Q: The target is the putative monooxygenase ydhR from Pseudonocardia: MAAMQTFVITFRLHDMTDDGYRALRDELAPAFAELPGLLATVWLADAATGTFGGVHLFTDTGAADAFAESRLFRTVVLCPHLADLRVQRFTVDETTTRRTQPGIRIVPTGAITLWPTAGTRSG

My starting nanobody, numbered sequentially like the target, is: QVQLQESGGGLVQAGGSLRLSCAASGSIFRINFMGWYRQAPGKQRELLASIFGKREIEYADSVKDRFTISRDNAKNTVYLQINSLKPEDTAVYYCNSGFQTGSHNMDLYWGQGTQVTVSS

Structure prediction before any mutation:
């Protein structure tokens, strides 16, 4: 089974208000939620530096590769309101992650839940 | 460290043409994509054309009959040919590119811009 993958995508805003960025997130969030193999997304903010972003967790390398070639990914990286955009991709250390997340359950399908609520999404 | 440098702007009469260049320098493993944008005074920056990989090219509807994006991988350079120029095309033109600097990471860089001024 191929290892879980995560993307850490960070950026600053250019010529965009706080309300504008909220509208952008509201537009993008459903598209991310529909990605095959997406397990979770954590959206990031640091008002002190004006840095924003997301951590996006995928079930395997195939799902991560498909995201990196998707129209959604292209929409993000081509957005004229995003500056200093960085994309980092990591293989998840599932053993250590499980040990540091009390209440996390790795289900038989190879997916993990990062929060203590319900199990994996059907997909 | 990767740097982008735009060139090819200038003053041109309506109906004229320019070829803009965006050249990348530094330790580059691979150019993943390039986009050309412009920003007119008092307006927001807009995407004009993009190229992903070798041949995945898209244009904004407003320019697709007049502008052509191309790349020269040997020179790490992407071009924007801008034809049939109109005064409304007056703007600062920017490139933005994603560079793979290792097997799994990509950083995006903006150029400083090149001015295009189209006189009537």
């Amino acid at each position: 089974m191929a290892a879980m993958q995560t993307f850490v995508i960070t950026f600053r805003l250019h010529d965009m208000t706080d309300d504008g960025y909220r509208a952008l997130r509201d537009e993008l969030a459903p598209a991310f939620a529909e990605l095959p193999g997406l397990l979770a997304t954590v959206w990031l903010a640091d008002a002190a530096t004006g840095t924003f972003g997301g951590v996006h967790l995928f079930t395997d390398t195939g799902a991560a590769d498909a995201f990196a070639e998707s129209r959604l990914f292209r929409t993000v990286v081509l957005c004229p309101h995003l500056a200093d955009l960085r994309v980092q991709r990591f293989t998840v250390d599932e053993t250590t992650t499980r040990r540091t997340q009390p209440g996390i359950r790795i289900v038989p399908t190879g997916a993990i839940t990062l929060w203590p609520t319900a199990g994996t999404r059907s997909g | 460290q990767v740097q982008l440098q735009e060139s090819g702007g200038g003053l041109v009469q309506a109906g004229g043409s320019l070829r803009l260049s965006c050249a990348a320098s530094g330790s580059i493993f691979r150019i993943n994509f390039m986009g050309w944008y412009r920003q007119a005074p008092g307006k927001q920056r807009e995407l004009l054309a993009s190229i992903f990989g070798k041949r995945e090219i898209e244009y904004a509807d407003s320019v697709k009959d007049r502008f052509t994006i191309s790349r020269d991988n040997a020179k790490n350079t992407v071009y924007l040919q801008i034809n049939s120029l109109k005064p409304e095309d007056t703007a600062v033109y920017y490139c933005n590119s994603g560079f793979q600097t290792g097997s799994h990471n990509m950083d995006l860089y903006w150029g400083q811009g090149t001015q295009v001024t189209v006189s009537s």

A: The structures and effects discussed here are computed predictions, plausible but not verified by experiment.

Q: Binder Leu108, in CDR3, touches target Val77 and Leu85 and pairs backbones with the latter. How would Leu108Ile change the interaction?

A: It likely wouldn't change predicted binding, so Leu108 stays. Isoleucine keeps both interactions with Leu85 but loses Val77, and binder Gln44 loses its hydrogen bond to target Asp15. Those two contacts seem dispensable.

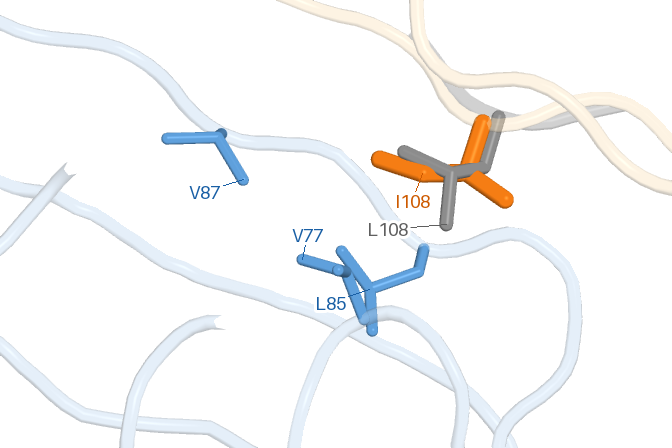
Leu108Ile beside target Val77, Leu85 and Val87, with the old side chain gray, the new one orange and target residues blue. The close-ups each come from a single predicted structure, whose polar contacts are dashed; the description keeps to bonds found in a majority of the models.

Q: Binder Asp107 forms a salt bridge with target Arg86. Is binding worse or better with Asp107Arg?

A: Better, in the prediction, and it enters the working design. Arg107 lies against Arg86 despite their like charges, while neighbouring CDR3 residues lose contact with target Phe73, Val77 and Gln88. Arginines can stack, so packing may outweigh repulsion.

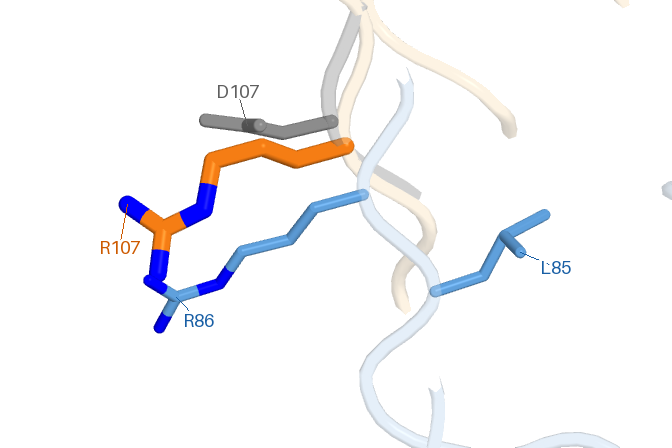
Asp107Arg beside target Leu85 and Arg86.

Q: Binder Phe52, in CDR2, rests on target Arg74, Val77 and Leu78. Is Phe52Met harmful or helpful?

A: Harmful, apparently, to predicted binding. Methionine touches target Phe73 and Arg74 but leaves Val77 and Leu78. Its neighbours gain contacts with Arg74, which probably cannot replace a ring covering that hydrophobic helix surface.

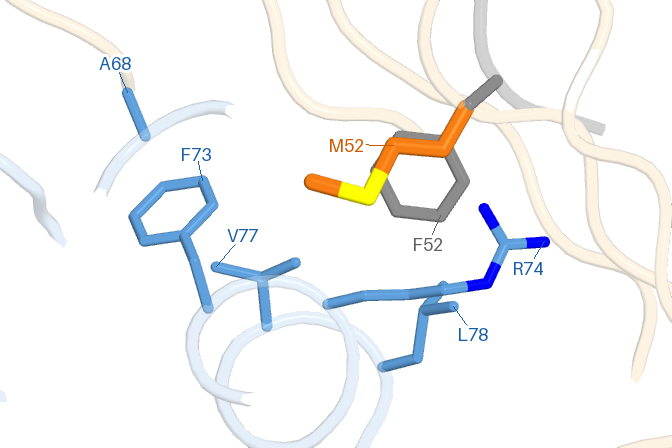
Phe52Met beside target Phe73, Arg74, Val77 and Leu78.

Q: Binder Ser50 also touches target Leu78. Would ordering Ser50Val give me a better binder?

A: No, a worse one is predicted. Valine still meets Leu78, while binder Trp110 loses its hydrogen bond to the backbone of target Leu82. The local contacts don't explain the decline.

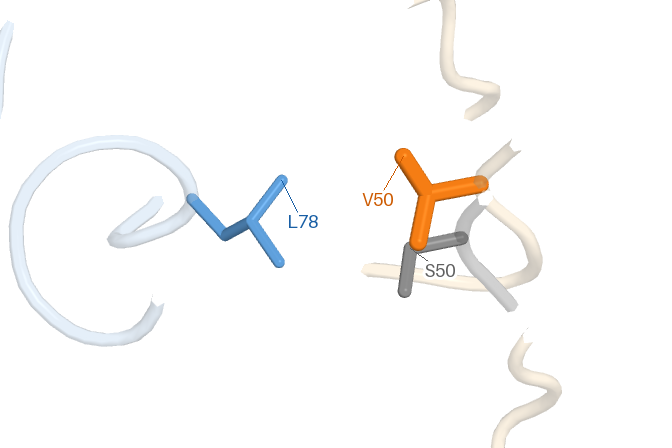
Ser50Val beside target Leu78.

Q: Binder Met106 sits against target Val87, and their backbones hydrogen-bond. Does Met106Phe make this a weaker binder?

A: Yes, weaker as modelled. Phenylalanine keeps those interactions and reaches target Phe73, but the binder's Trp110 hydrogen bond disappears. A rigid ring may fit less comfortably than flexible methionine.

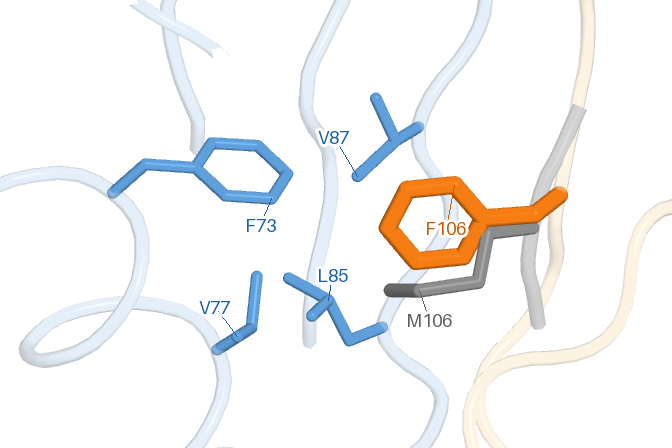
Met106Phe beside target Phe73, Val77, Leu85 and Val87.

Q: Binder Ser50 and Phe52 share target Leu78, with Phe52 also covering Arg74 and Val77. How would Ser50Asp plus Phe52Ser change the interaction?

A: They would be expected to weaken it greatly. No reliable bound arrangement emerges, so the new contacts are unknown. Removing a ring and placing a charge beside a hydrophobic patch could both hurt, but this step cannot separate them.

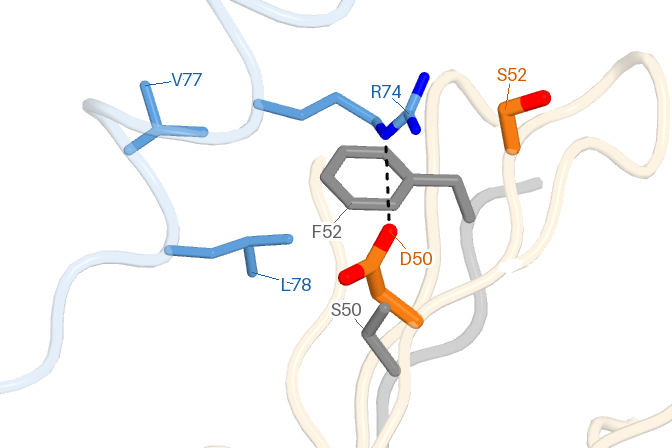
Ser50Asp and Phe52Ser with target Arg74, Val77 and Leu78.

Q: Binder Phe33, in CDR1, lies on target Val77 and Leu78. Is binding worse or better with Phe33Tyr?

A: Much worse, by prediction. Tyrosine keeps both contacts and hydrogen-bonds to the Val77 backbone. The binder gains some packing elsewhere but loses its Trp110 hydrogen bond. Burying a hydroxyl here may cost more than the new bond repays.

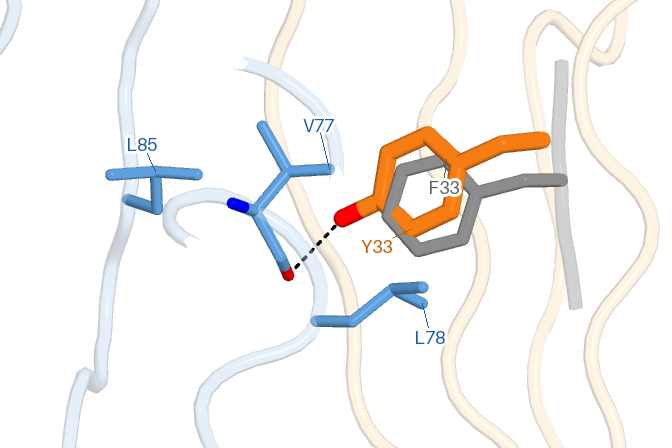
Phe33Tyr beside target Val77, Leu78 and Leu85.

Q: At that same contact with target Val77 and Leu78, is Phe33Leu harmful or helpful?

A: Harmful, the predictions suggest. Leucine still touches both, but binder Phe52 leaves them for target Glu69 and Phe73, and binder Leu47 loses Leu78. The Phe33 ring may organise the surrounding packing.

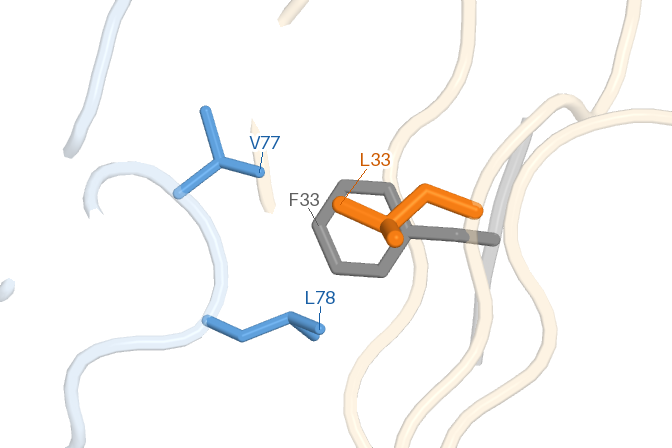
Phe33Leu beside target Val77 and Leu78.

Q: Binder Lys54, in CDR2, has no lasting contact with the target. Would ordering Lys54Asp give me a better binder?

A: Yes, a better one is predicted, and Asp54 joins Arg107 in the working design. Aspartate makes no consistent contact either, so contacts don't explain the gain. A negative charge might suit the arginine-rich target surface from a distance.

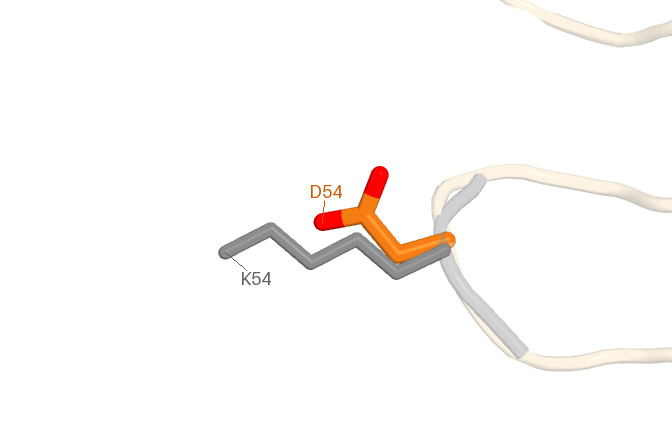
Lys54Asp, with no target residue close enough to draw.

Q: Binder Phe52 still spans target Arg74, Val77 and Leu78. Does Phe52Val make this a weaker binder?

A: Yes, far weaker as computed. Valine reaches only Arg74, and binder Leu47 loses Leu78, although CDR3 gains some packing. Valine is probably too short to cover the patch.

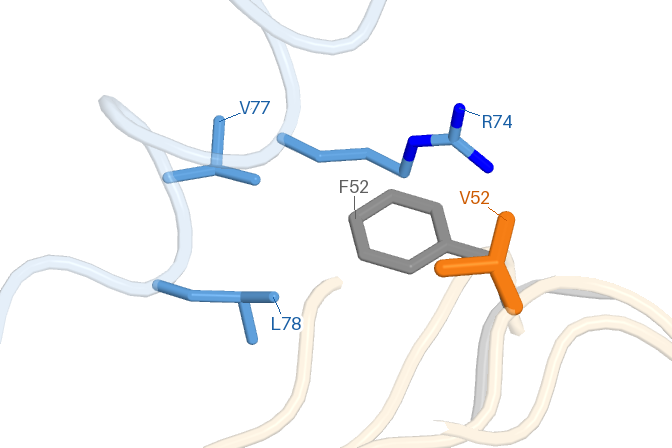
Phe52Val beside target Arg74, Val77 and Leu78.

Q: With Asp54 now in the binder, how would Phe33Leu, at the contact with target Val77 and Leu78, change the interaction?

A: It would sharply weaken predicted binding. Leucine again keeps both contacts, but binder Phe52 slips off Leu78 and the Trp110 hydrogen bond goes. Added packing on target Phe73 and Val77 seems a poor substitute.

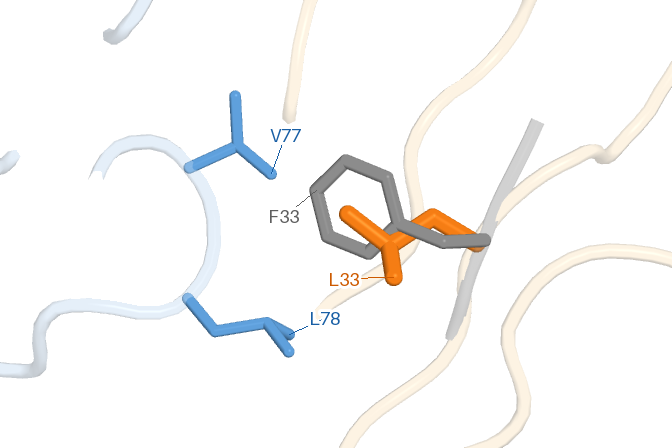
Phe33Leu with target Val77 and Leu78.

Q: Binder Arg107 lies against target Arg86. Is binding worse or better with Arg107Ser?

A: Far worse, as modelled. Serine only grazes target Leu85 and Arg86, and the binder's Trp110 hydrogen bond is lost. Relieving the repulsion apparently doesn't make up for losing a long side chain's packing.

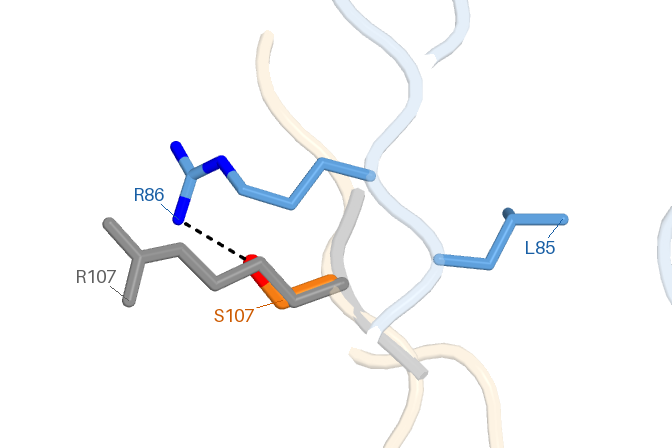
Arg107Ser beside target Leu85 and Arg86.

Q: Binder His104 touches target Arg89 and pairs with its backbone, while binder Asn105 just brushes target Val87 and Gln88. Is His104Asn plus Asn105Asp harmful or helpful?

A: Helpful, according to the prediction, and the working design takes both. Asn104 keeps the pairing and adds a hydrogen bond to the Arg89 backbone, while Asp105 forms a salt bridge with target Arg86. Either substitution, or both, could account for the gain.

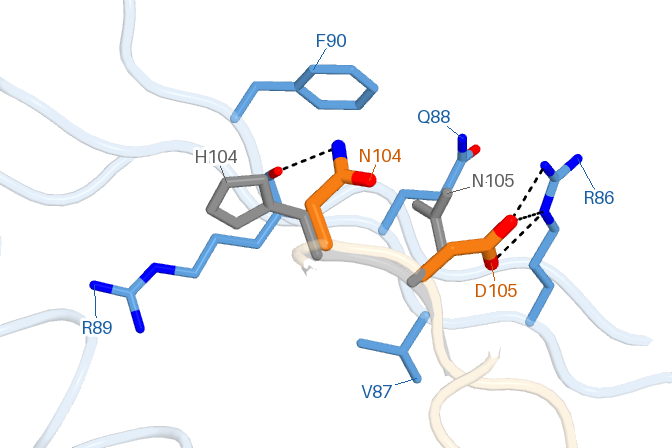
His104Asn and Asn105Asp beside target Arg86, Val87, Gln88 and Arg89.

Q: Binder Phe52 covers target Arg74, Val77 and Leu78, and binder Leu108 packs and pairs with target Leu85. Would ordering Phe52Trp with Leu108Val give me a better binder?

A: No, an equivalent one is expected, so neither is kept. Both new residues preserve those contacts, suggesting that similar side chains can do the same jobs. Elsewhere, the binder trades its Trp110 hydrogen bond for extra packing and a salt bridge from its Glu58 to target Arg74.

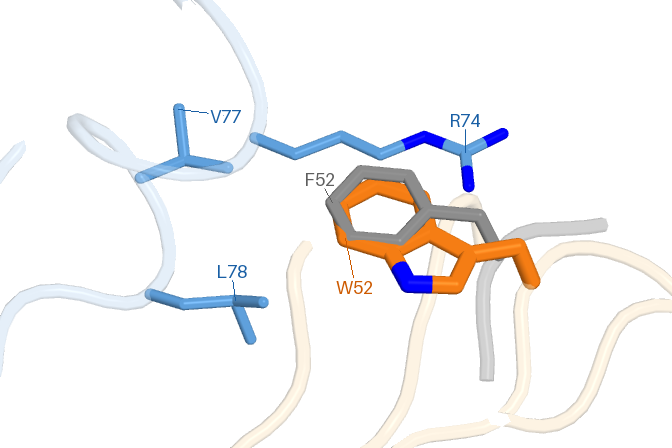
Phe52Trp beside target Arg74, Val77 and Leu78.

Q: Binder Glu58 forms a salt bridge with target Arg71. Does Glu58Gln make this a weaker binder?

A: No, predicted binding is about the same, and Glu58 stays. Glutamine holds no stable contact, so the bridge seems to contribute little, perhaps because water competes for both charges.

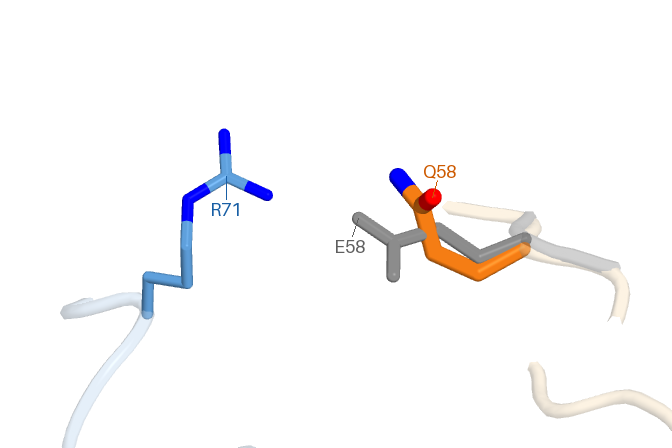
Glu58Gln beside target Arg71.

Q: Binder Arg107 still rests on the like-charged target Arg86. How would Arg107Glu change the interaction?

A: It would weaken it, by prediction. Despite its opposite charge, glutamate only skims target Leu85 and Arg86. Packing seems to matter more than charge here, and binder Asp105 already gives Arg86 an acidic partner.

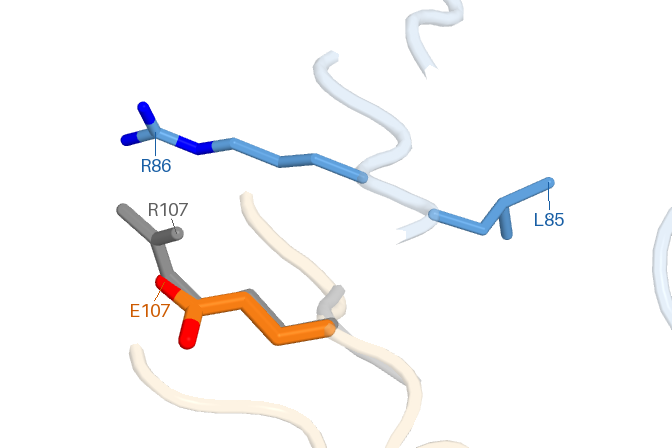
Arg107Glu beside target Leu85 and Arg86.

Q: Binder Phe52 contacts target Arg74, Val77 and Leu78, and binder Glu58 pairs with target Arg71. Is binding worse or better with Phe52Trp plus Glu58Ser?

A: Worse, as computed. Tryptophan touches target Phe73, Arg74 and Val77 but misses Leu78, and serine has no lasting contact. Losing Leu78 may matter, though neither substitution can be blamed alone.

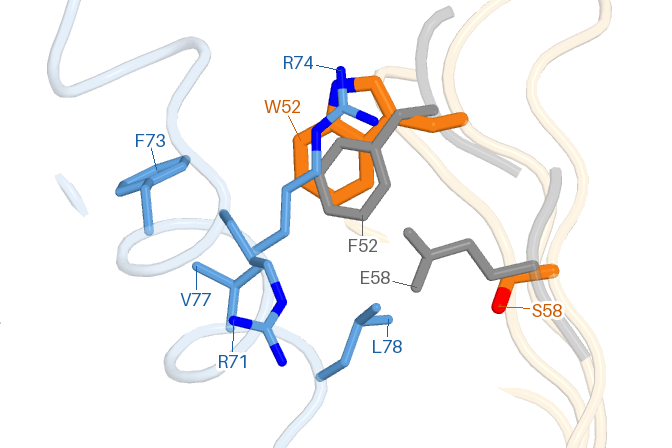
Phe52Trp and Glu58Ser beside target Arg71, Phe73, Arg74, Val77 and Leu78.

Q: Which design comes out best?

A: The one carrying Lys54Asp, His104Asn, Asn105Asp and Asp107Arg, predicted to bind far better than the start: QVQLQESGGGLVQAGGSLRLSCAASGSIFRINFMGWYRQAPGKQRELLASIFGDREIEYADSVKDRFTISRDNAKNTVYLQINSLKPEDTAVYYCNSGFQTGSNDMRLYWGQGTQVTVSS

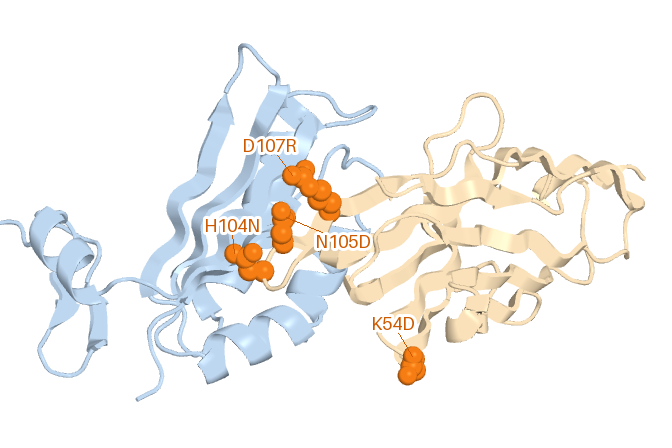
The final complex, with the target pale blue, the binder pale orange and the changed side chains as orange spheres.

Q: What does this target want from a binder?

A: The predictions favor hydrophobic cover over the target helix at Val77 and Leu78. That means phenylalanine at binder position 33 and a large aromatic at 52, supported by Tyr37, Leu47 and a small Ser50.

They also favor CDR3 backbone pairing along the target strand, with binder Asn104, Met106 and Leu108 meeting target Arg89, Val87 and Leu85. Target Arg86 takes a salt bridge from binder Asp105 and packing from Arg107. Elsewhere on the binder, aspartate is preferred to lysine at 54, while 108 tolerates similar aliphatic residues and 58 tolerates glutamine.

They disfavor tyrosine or leucine at 33, valine at 50, losing the ring at 52, phenylalanine at 106, and short or acidic residues at 107. An added contact or a complementary charge does not by itself mean stronger predicted binding.